# Interface mutations in a nanobody against a DUF3224 protein

The target was a DUF3224 domain-containing protein from Hyphomicrobiales.

Target sequence: MAAAKSVAHTTTQSKVEVAKYLREVLDHVSDSTMTVVETRLEENFSGGLVGKGIATHLRIERSDGTGMLTCYERITGTLDGRAGSFLLQASGFTDRHHAVHGSWEILEGSATGDLAGLRGYAAFAAMPDKSAKTGWSADTTLTYWFDQ

Starting nanobody, numbered sequentially along the chain: QVQLVETGGGLVQPGGSLRLSCTASGFTFSNIAMNWVRQAPGKGLEWLSGIHGSGGSIYYADSVKGRFTISRDNAKNTLYLQMNSLQPDDTAVYFCAKDQSGDEPTPFYWFGMNWGQGTQVTVSS

Computed backbone of the complex, before any changes:
């Protein structure tokens, strides 16, 4: 009988800003209603997670504005004061209101420095926001713990 | 289904001019803000200009203000970019981009836009 889970999880909030966004069309699928796109991003995190992310997305863009994405990202910085880096794997979608929603998880064994043993998962969202200077806002809610 | 087709790119000498066109279909063109965006080799996307669905409000990035003019012809479903005083730093693929759903531009919300295939502009002496 497996023991009950006893490791405390911490939840923290972060804002995400895109500092650089490269876009490359890889394929136009049948009559241009669906496009396969690679995007490479440099992201800045602030809040509980402070640092830089280097992300590569594979995206499906549909002509109605909806879509989906998968991503690997390396984040380097601090998580609630602990310094290091880690890799994450993400997936998400763009809904008919042009908001992006998704989740990611920290790849087990990828964390370095004071983050060694880091595990976790996150929800993220980005949406249009007329009050923001960039015209949009993005947020990440990360729940994490440490193995060992 | 949204389609955006850019034309008018090409090779031009420094100081020269080009006019880009973007023909749009698959949506009510006059209801939607439109943008011009460029991507130079190895660089990130750079928003250049946006225009209200009616044509009433027009916005420019500082890097092109005074040199580029955005306009639209809602009867022809066509967006234009007149580019004057071109310099080598203007070399890029230029994209027509439909804004996400409203008549006012929201620059920098890259993942909310529909894109054309782009047209190459090369400024070389």

All structures and outcomes were computed rather than measured, each effect coming from a comparison of predicted interfaces.

## Trial 1: H52S+Q100Y+W110Y

In the binder's CDR3, Gln100 lay against target His98 and Pro128, hydrogen bonding to the histidine through its own backbone, and Trp110 rested on target Tyr21. His52, in CDR2, had no stable contact.

The triple mutant outperformed the start in silico and became the working design. Both tyrosines kept the earlier packing partners, although the hydrogen bond disappeared, and framework Leu45 gained contact with target Arg23. Tyr100 may suit the histidine and proline rings, but no mutation could be credited alone.

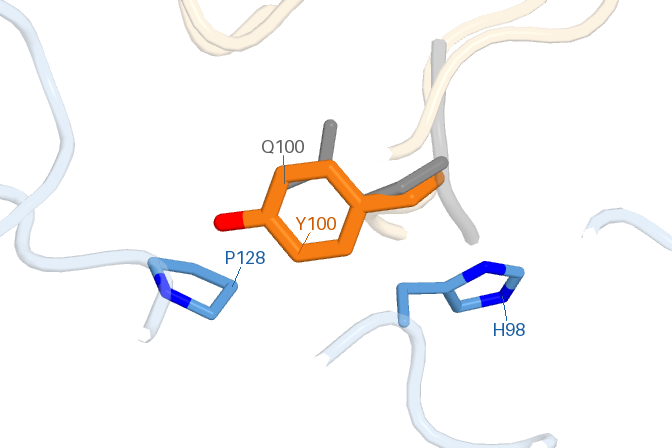
Q100Y beside target His98 and Pro128, with the old side chain gray, the new one orange and target residues blue. Each close-up shows one of several predicted models, with close polar atoms joined by dashes; a bond that most other predictions lack is treated as absent in the text.

## Trial 2: E104D+G112E

CDR3 residues Glu104 and Gly112 only grazed target Lys130 and His98, respectively. Mutating both was predicted to be damaging. Asp104 stayed peripheral, while Glu112 formed a salt bridge with target Arg59, a hydrogen bond to Thr94 and contact with Trp136. Binder Tyr109, however, lost its bond to target His98 and its packing against Met127 and Pro128, which may have outweighed those gains.

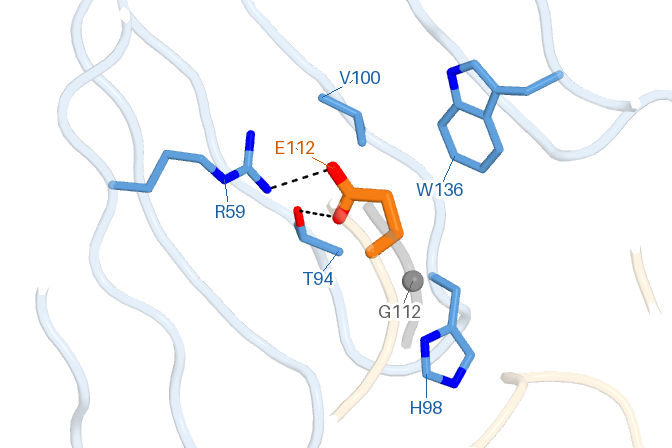
G112E with target Arg59, Thr94, His98, Val100 and Trp136.

## Trial 3: Y109A

Tyr109, in CDR3, hydrogen bonded to the target backbone at His98 and Ala126 and nestled among His98, Met127, Pro128 and Trp136. The alanine variant underperformed severely in silico. It could not be placed reliably on the target, plausibly because a methyl group replaces neither the ring's surface nor the hydroxyl's bonds.

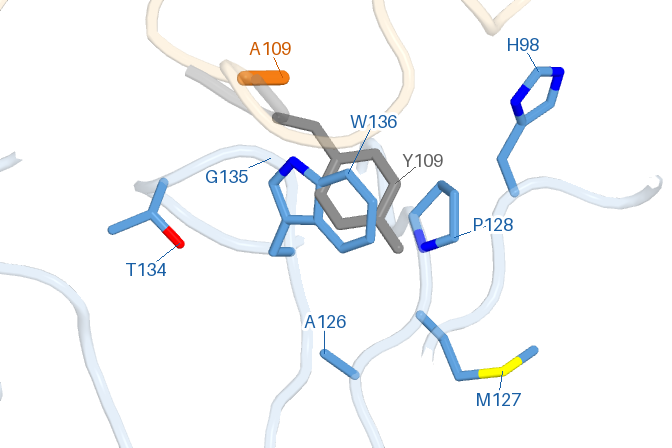
Y109A amid target residues including His98, Ala126, Pro128 and Trp136.

## Trial 4: F111P

The ring of CDR3 Phe111 touched target Tyr21, Arg59 and Val100. Proline was predicted to be damaging in this working design. It met target Tyr21 and Trp136, and the nanobody shifted. Despite some new contacts, binder Tyr109 lost its bond to target His98 and its contact with Met127, and binder Leu45 left target Arg23. This displacement probably contributed to the decline.

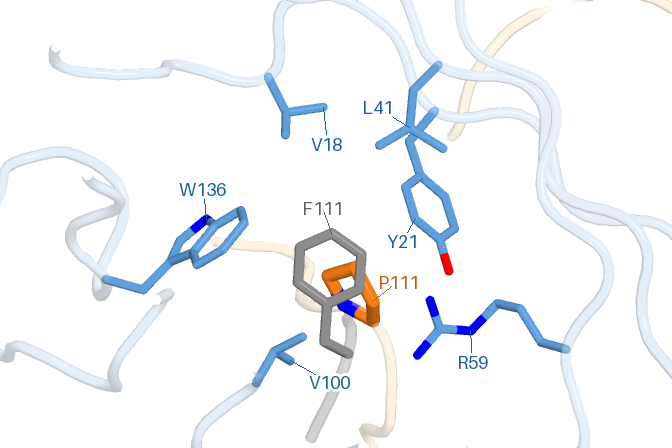
F111P with target Val18, Tyr21, Leu41, Arg59, Val100 and Trp136.

## Trial 5: Y100D+S101Y+Y109W

Binder Tyr100 covered target His98 and Pro128, Ser101 brushed target Lys130, and Tyr109 bonded to the target backbone. In silico, the combination underperformed. Asp100 contacted target His98, including through a backbone hydrogen bond, and Tyr101 took up packing against His98 and Pro128. Trp109 occupied much of the tyrosine's site without its hydrogen bonds, a possible cost that could not be separated from the other mutations.

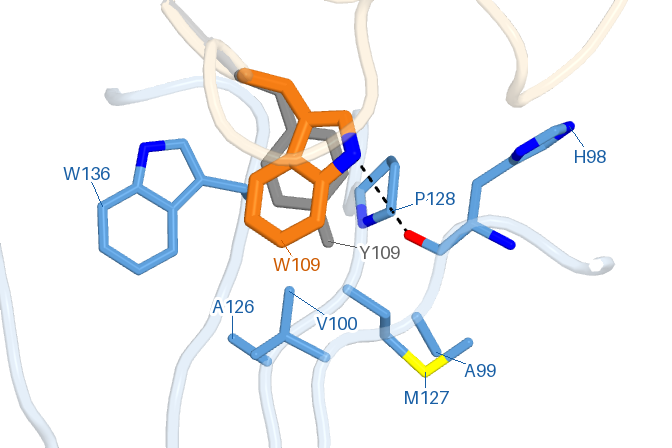
Y109W amid target residues including His98, Val100, Ala126 and Trp136.

## Trial 6: Y109Q

Glutamine replaced binder Tyr109, whose hydroxyl linked the backbones of target His98 and Ala126. The mutation was predicted to be highly damaging, and no dependable binding geometry emerged. An amide can form hydrogen bonds, but glutamine presumably lacked the reach and rigid surface this site called for.

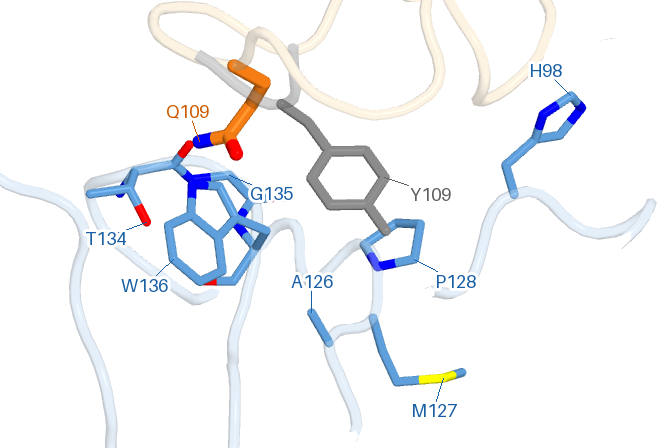
Y109Q laid onto the earlier design's pose, near target His98, Ala126, Pro128 and Trp136.

## Trial 7: Y100L

Binder Tyr100, which leaned on target His98 and Pro128, was mutated alone. The leucine variant underperformed the working design in silico. It retained both partners, and binder Gln1 gained a hydrogen bond to target Ser63, so the contacts did not explain the result. A flat ring may fit this surface better than a branched chain.

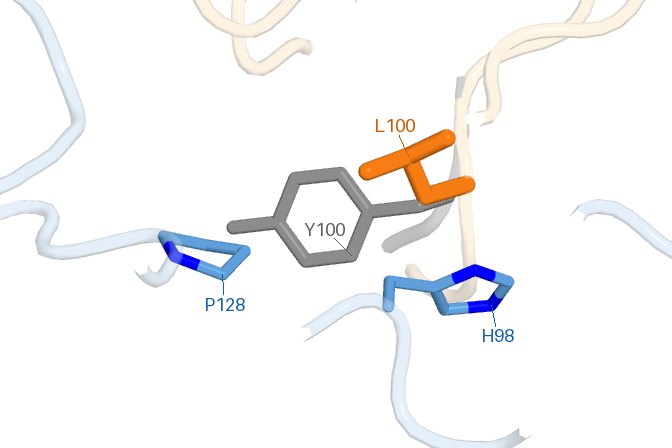
Y100L beside target His98 and Pro128.

## Trial 8: F108G

Phe108, in CDR3, sat against Thr134 in a target loop. Removing its side chain was predicted to be advantageous, and the mutation was carried forward. Gly108 only skimmed target Trp136, but binder Tyr100 gained a hydrogen bond to the backbone of target Gly135. Less bulk or greater flexibility may have let CDR3 settle against that loop.

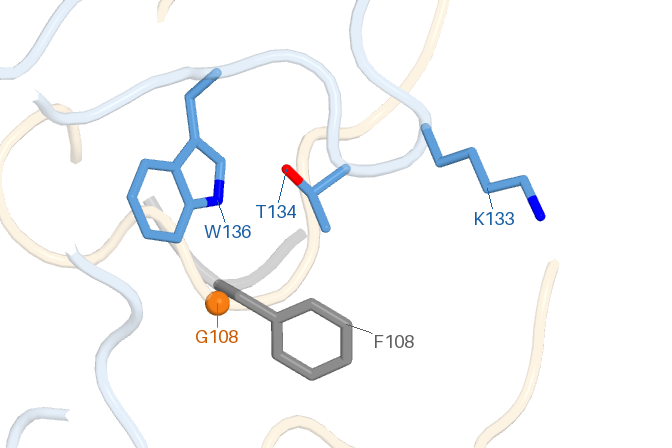
F108G with target Lys133, Thr134 and Trp136.

## Trial 9: D103S+Y110N+N114E

Within CDR3, Asp103 formed a salt bridge with target Lys130, Tyr110 touched target Tyr21, and Asn114 bonded to the backbone of target Ser63. This variant underperformed by a wide margin in silico and yielded no credible complex. Disturbing ionic, aromatic and polar interactions together was probably too costly, though each one's share remained unknown.

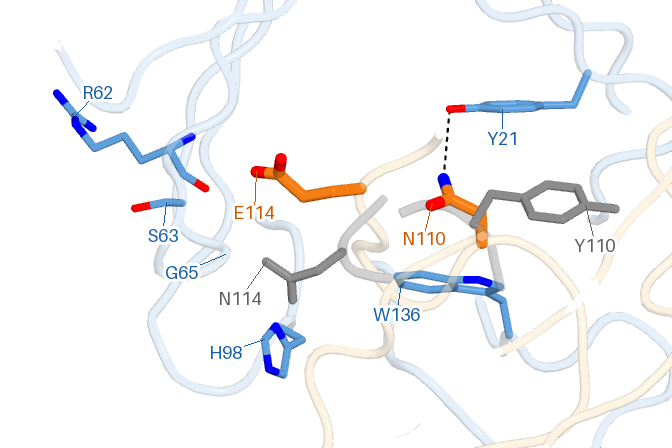
N114E and Y110N with target residues including Tyr21, Arg62 and Ser63.

## Trial 10: S101R+Y109N

Binder Ser101 now had no persistent partner, whereas Tyr109 still bonded to target His98 and Ala126. The pair of mutations was predicted to be severely damaging, leaving the nanobody's position uncertain. Loss of the tyrosine was the likelier cause, given trials 3 and 6, although the arginine may have contributed.

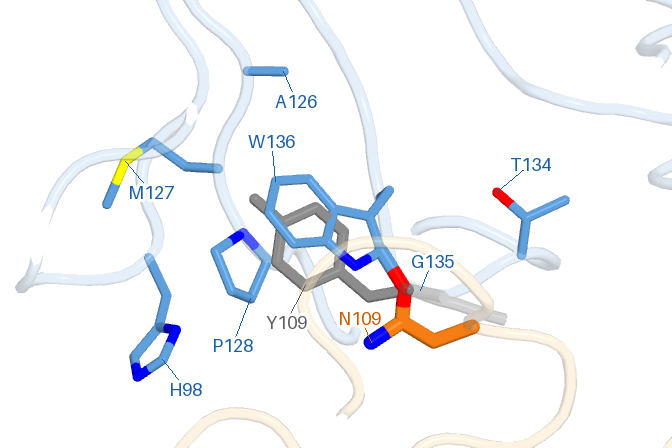
Y109N amid target residues including His98, Ala126, Pro128 and Trp136.

## Trial 11: F29I+Y110W

Phe29, in CDR1, made no lasting contact, and binder Tyr110 lay against target Tyr21. The double mutant outperformed the working design in silico and replaced it. Ile29 also lacked a partner, while the restored Trp110 kept the contact with target Tyr21. Its broader ring may have covered that tyrosine better, but the two effects were not separated.

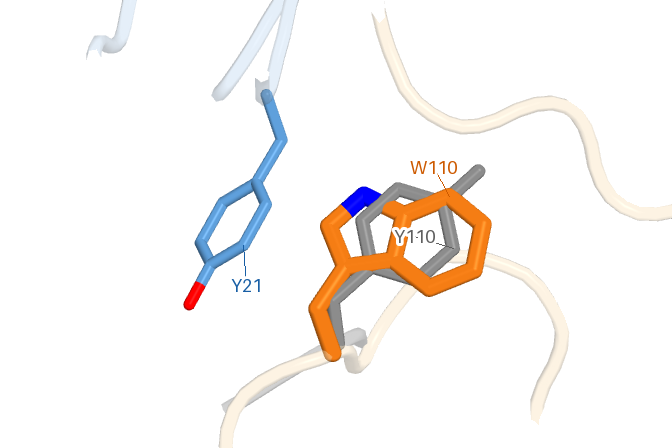
Y110W beside target Tyr21.

## Trial 12: Y109G+F111Y+G112S

Binder Tyr109 held its bonds to the target backbone, Phe111 touched target Tyr21, Leu41, Arg59 and Val100, and binder Gly112 grazed target His98. Replacing all three was predicted to be strongly damaging. Tyr111 and Ser112 both met target Trp136, the serine with a hydrogen bond, but Gly109 made no stable contact. The new interactions apparently could not compensate for those removed.

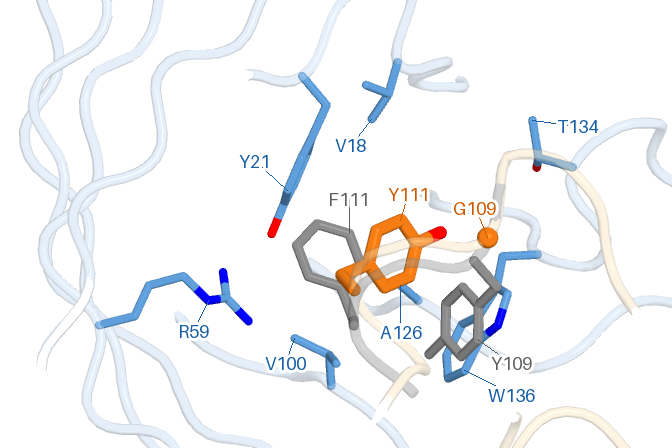
F111Y and Y109G with target residues including Tyr21, Val100, Ala126 and Trp136.

## Trial 13: W110F

Binder Trp110, which rested on target Tyr21, became phenylalanine. The variant underperformed in silico. The contact persisted with the smaller ring, suggesting that the extent of aromatic surface mattered.

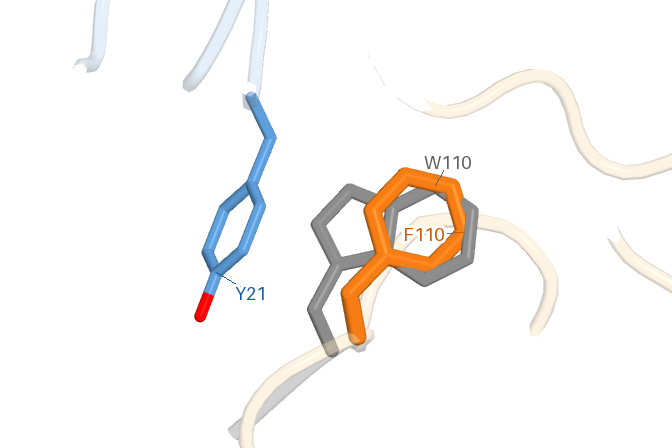
W110F beside target Tyr21.

## Trial 14: F111P

Proline again replaced binder Phe111, which now contacted target Tyr21, Leu41, Arg59 and Val100. The mutation was predicted to be advantageous and was retained. Pro111 fitted against target Val100 and Trp136, and the backbones of binder Gly42 and Gly108 gained hydrogen bonds to target Lys20 and Trp136, respectively. Since trial 4, the working design had acquired F29I+F108G+Y110W. The flexible Gly108 may have helped CDR3 accommodate a rigid proline, although no trial isolated this.

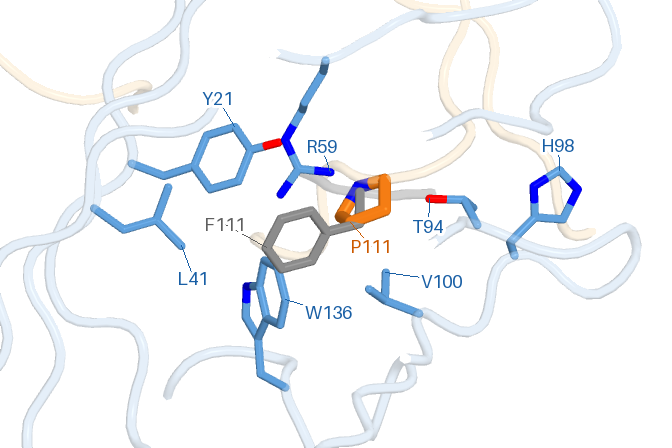
F111P amid target residues including Tyr21, Arg59, Val100 and Trp136.

## Trial 15: P105W

Pro105, in CDR3, made only glancing contact with target Lys130. With tryptophan there, the design underperformed greatly in silico and had no reliable placement. So slight a contact could not explain this; the proline may instead have maintained the loop's shape.

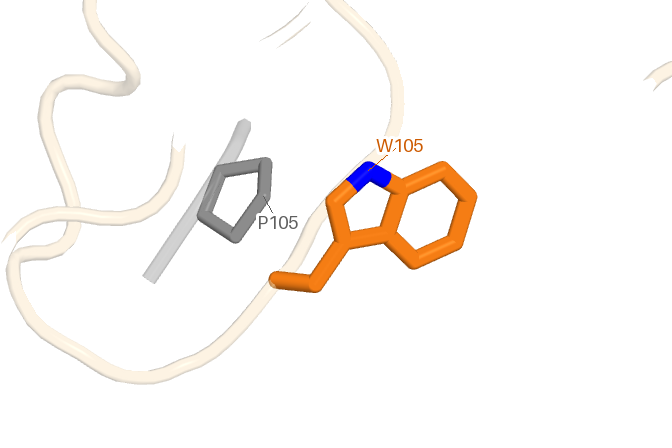
P105W, with no target residue close enough to be drawn.

## The resulting design and the target's preferences

The best design overall came from trial 14. It carried F29I+H52S+Q100Y+F108G+F111P and far outperformed the start in silico, with a confidently predicted interface.

Final sequence: QVQLVETGGGLVQPGGSLRLSCTASGFTISNIAMNWVRQAPGKGLEWLSGISGSGGSIYYADSVKGRFTISRDNAKNTLYLQMNSLQPDDTAVYFCAKDYSGDEPTPGYWPGMNWGQGTQVTVSS

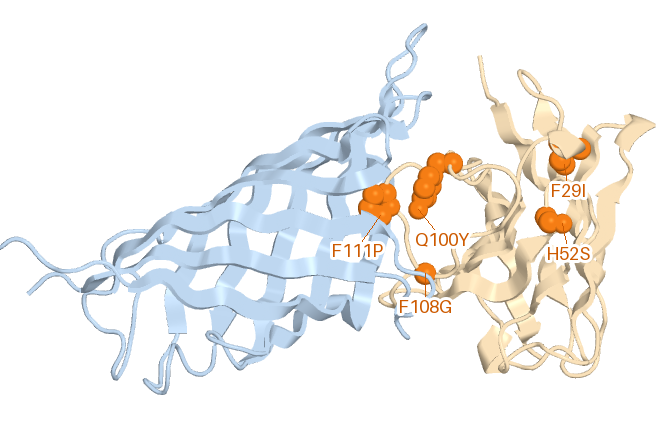
The final complex, with the target pale blue, the binder pale orange and side chains that differ from the start as orange spheres.

The predictions favored an interface built around binder Tyr109, its hydroxyl bonded to the backbones of target His98 and Ala126 and its ring against Met127, Pro128 and Trp136. Broad aromatic faces were preferred nearby: tyrosine over leucine at binder position 100, facing target His98 and Pro128, and tryptophan over phenylalanine at 110, facing target Tyr21. Glycine was favored at binder position 108, and proline at 111 only in the later background. Framework Gln39, Gly42, Leu45 and Trp115 lined the target strand from Lys20 to Arg23, and binder Asn114 bonded to target Ser63, though none was tested alone.

The predictions argued against replacing binder Tyr109, putting tryptophan at 105, or removing the interactions at 103, 110 and 114 together. New contacts, even a salt bridge, brought no net predicted benefit when Tyr109 lost part of its hold.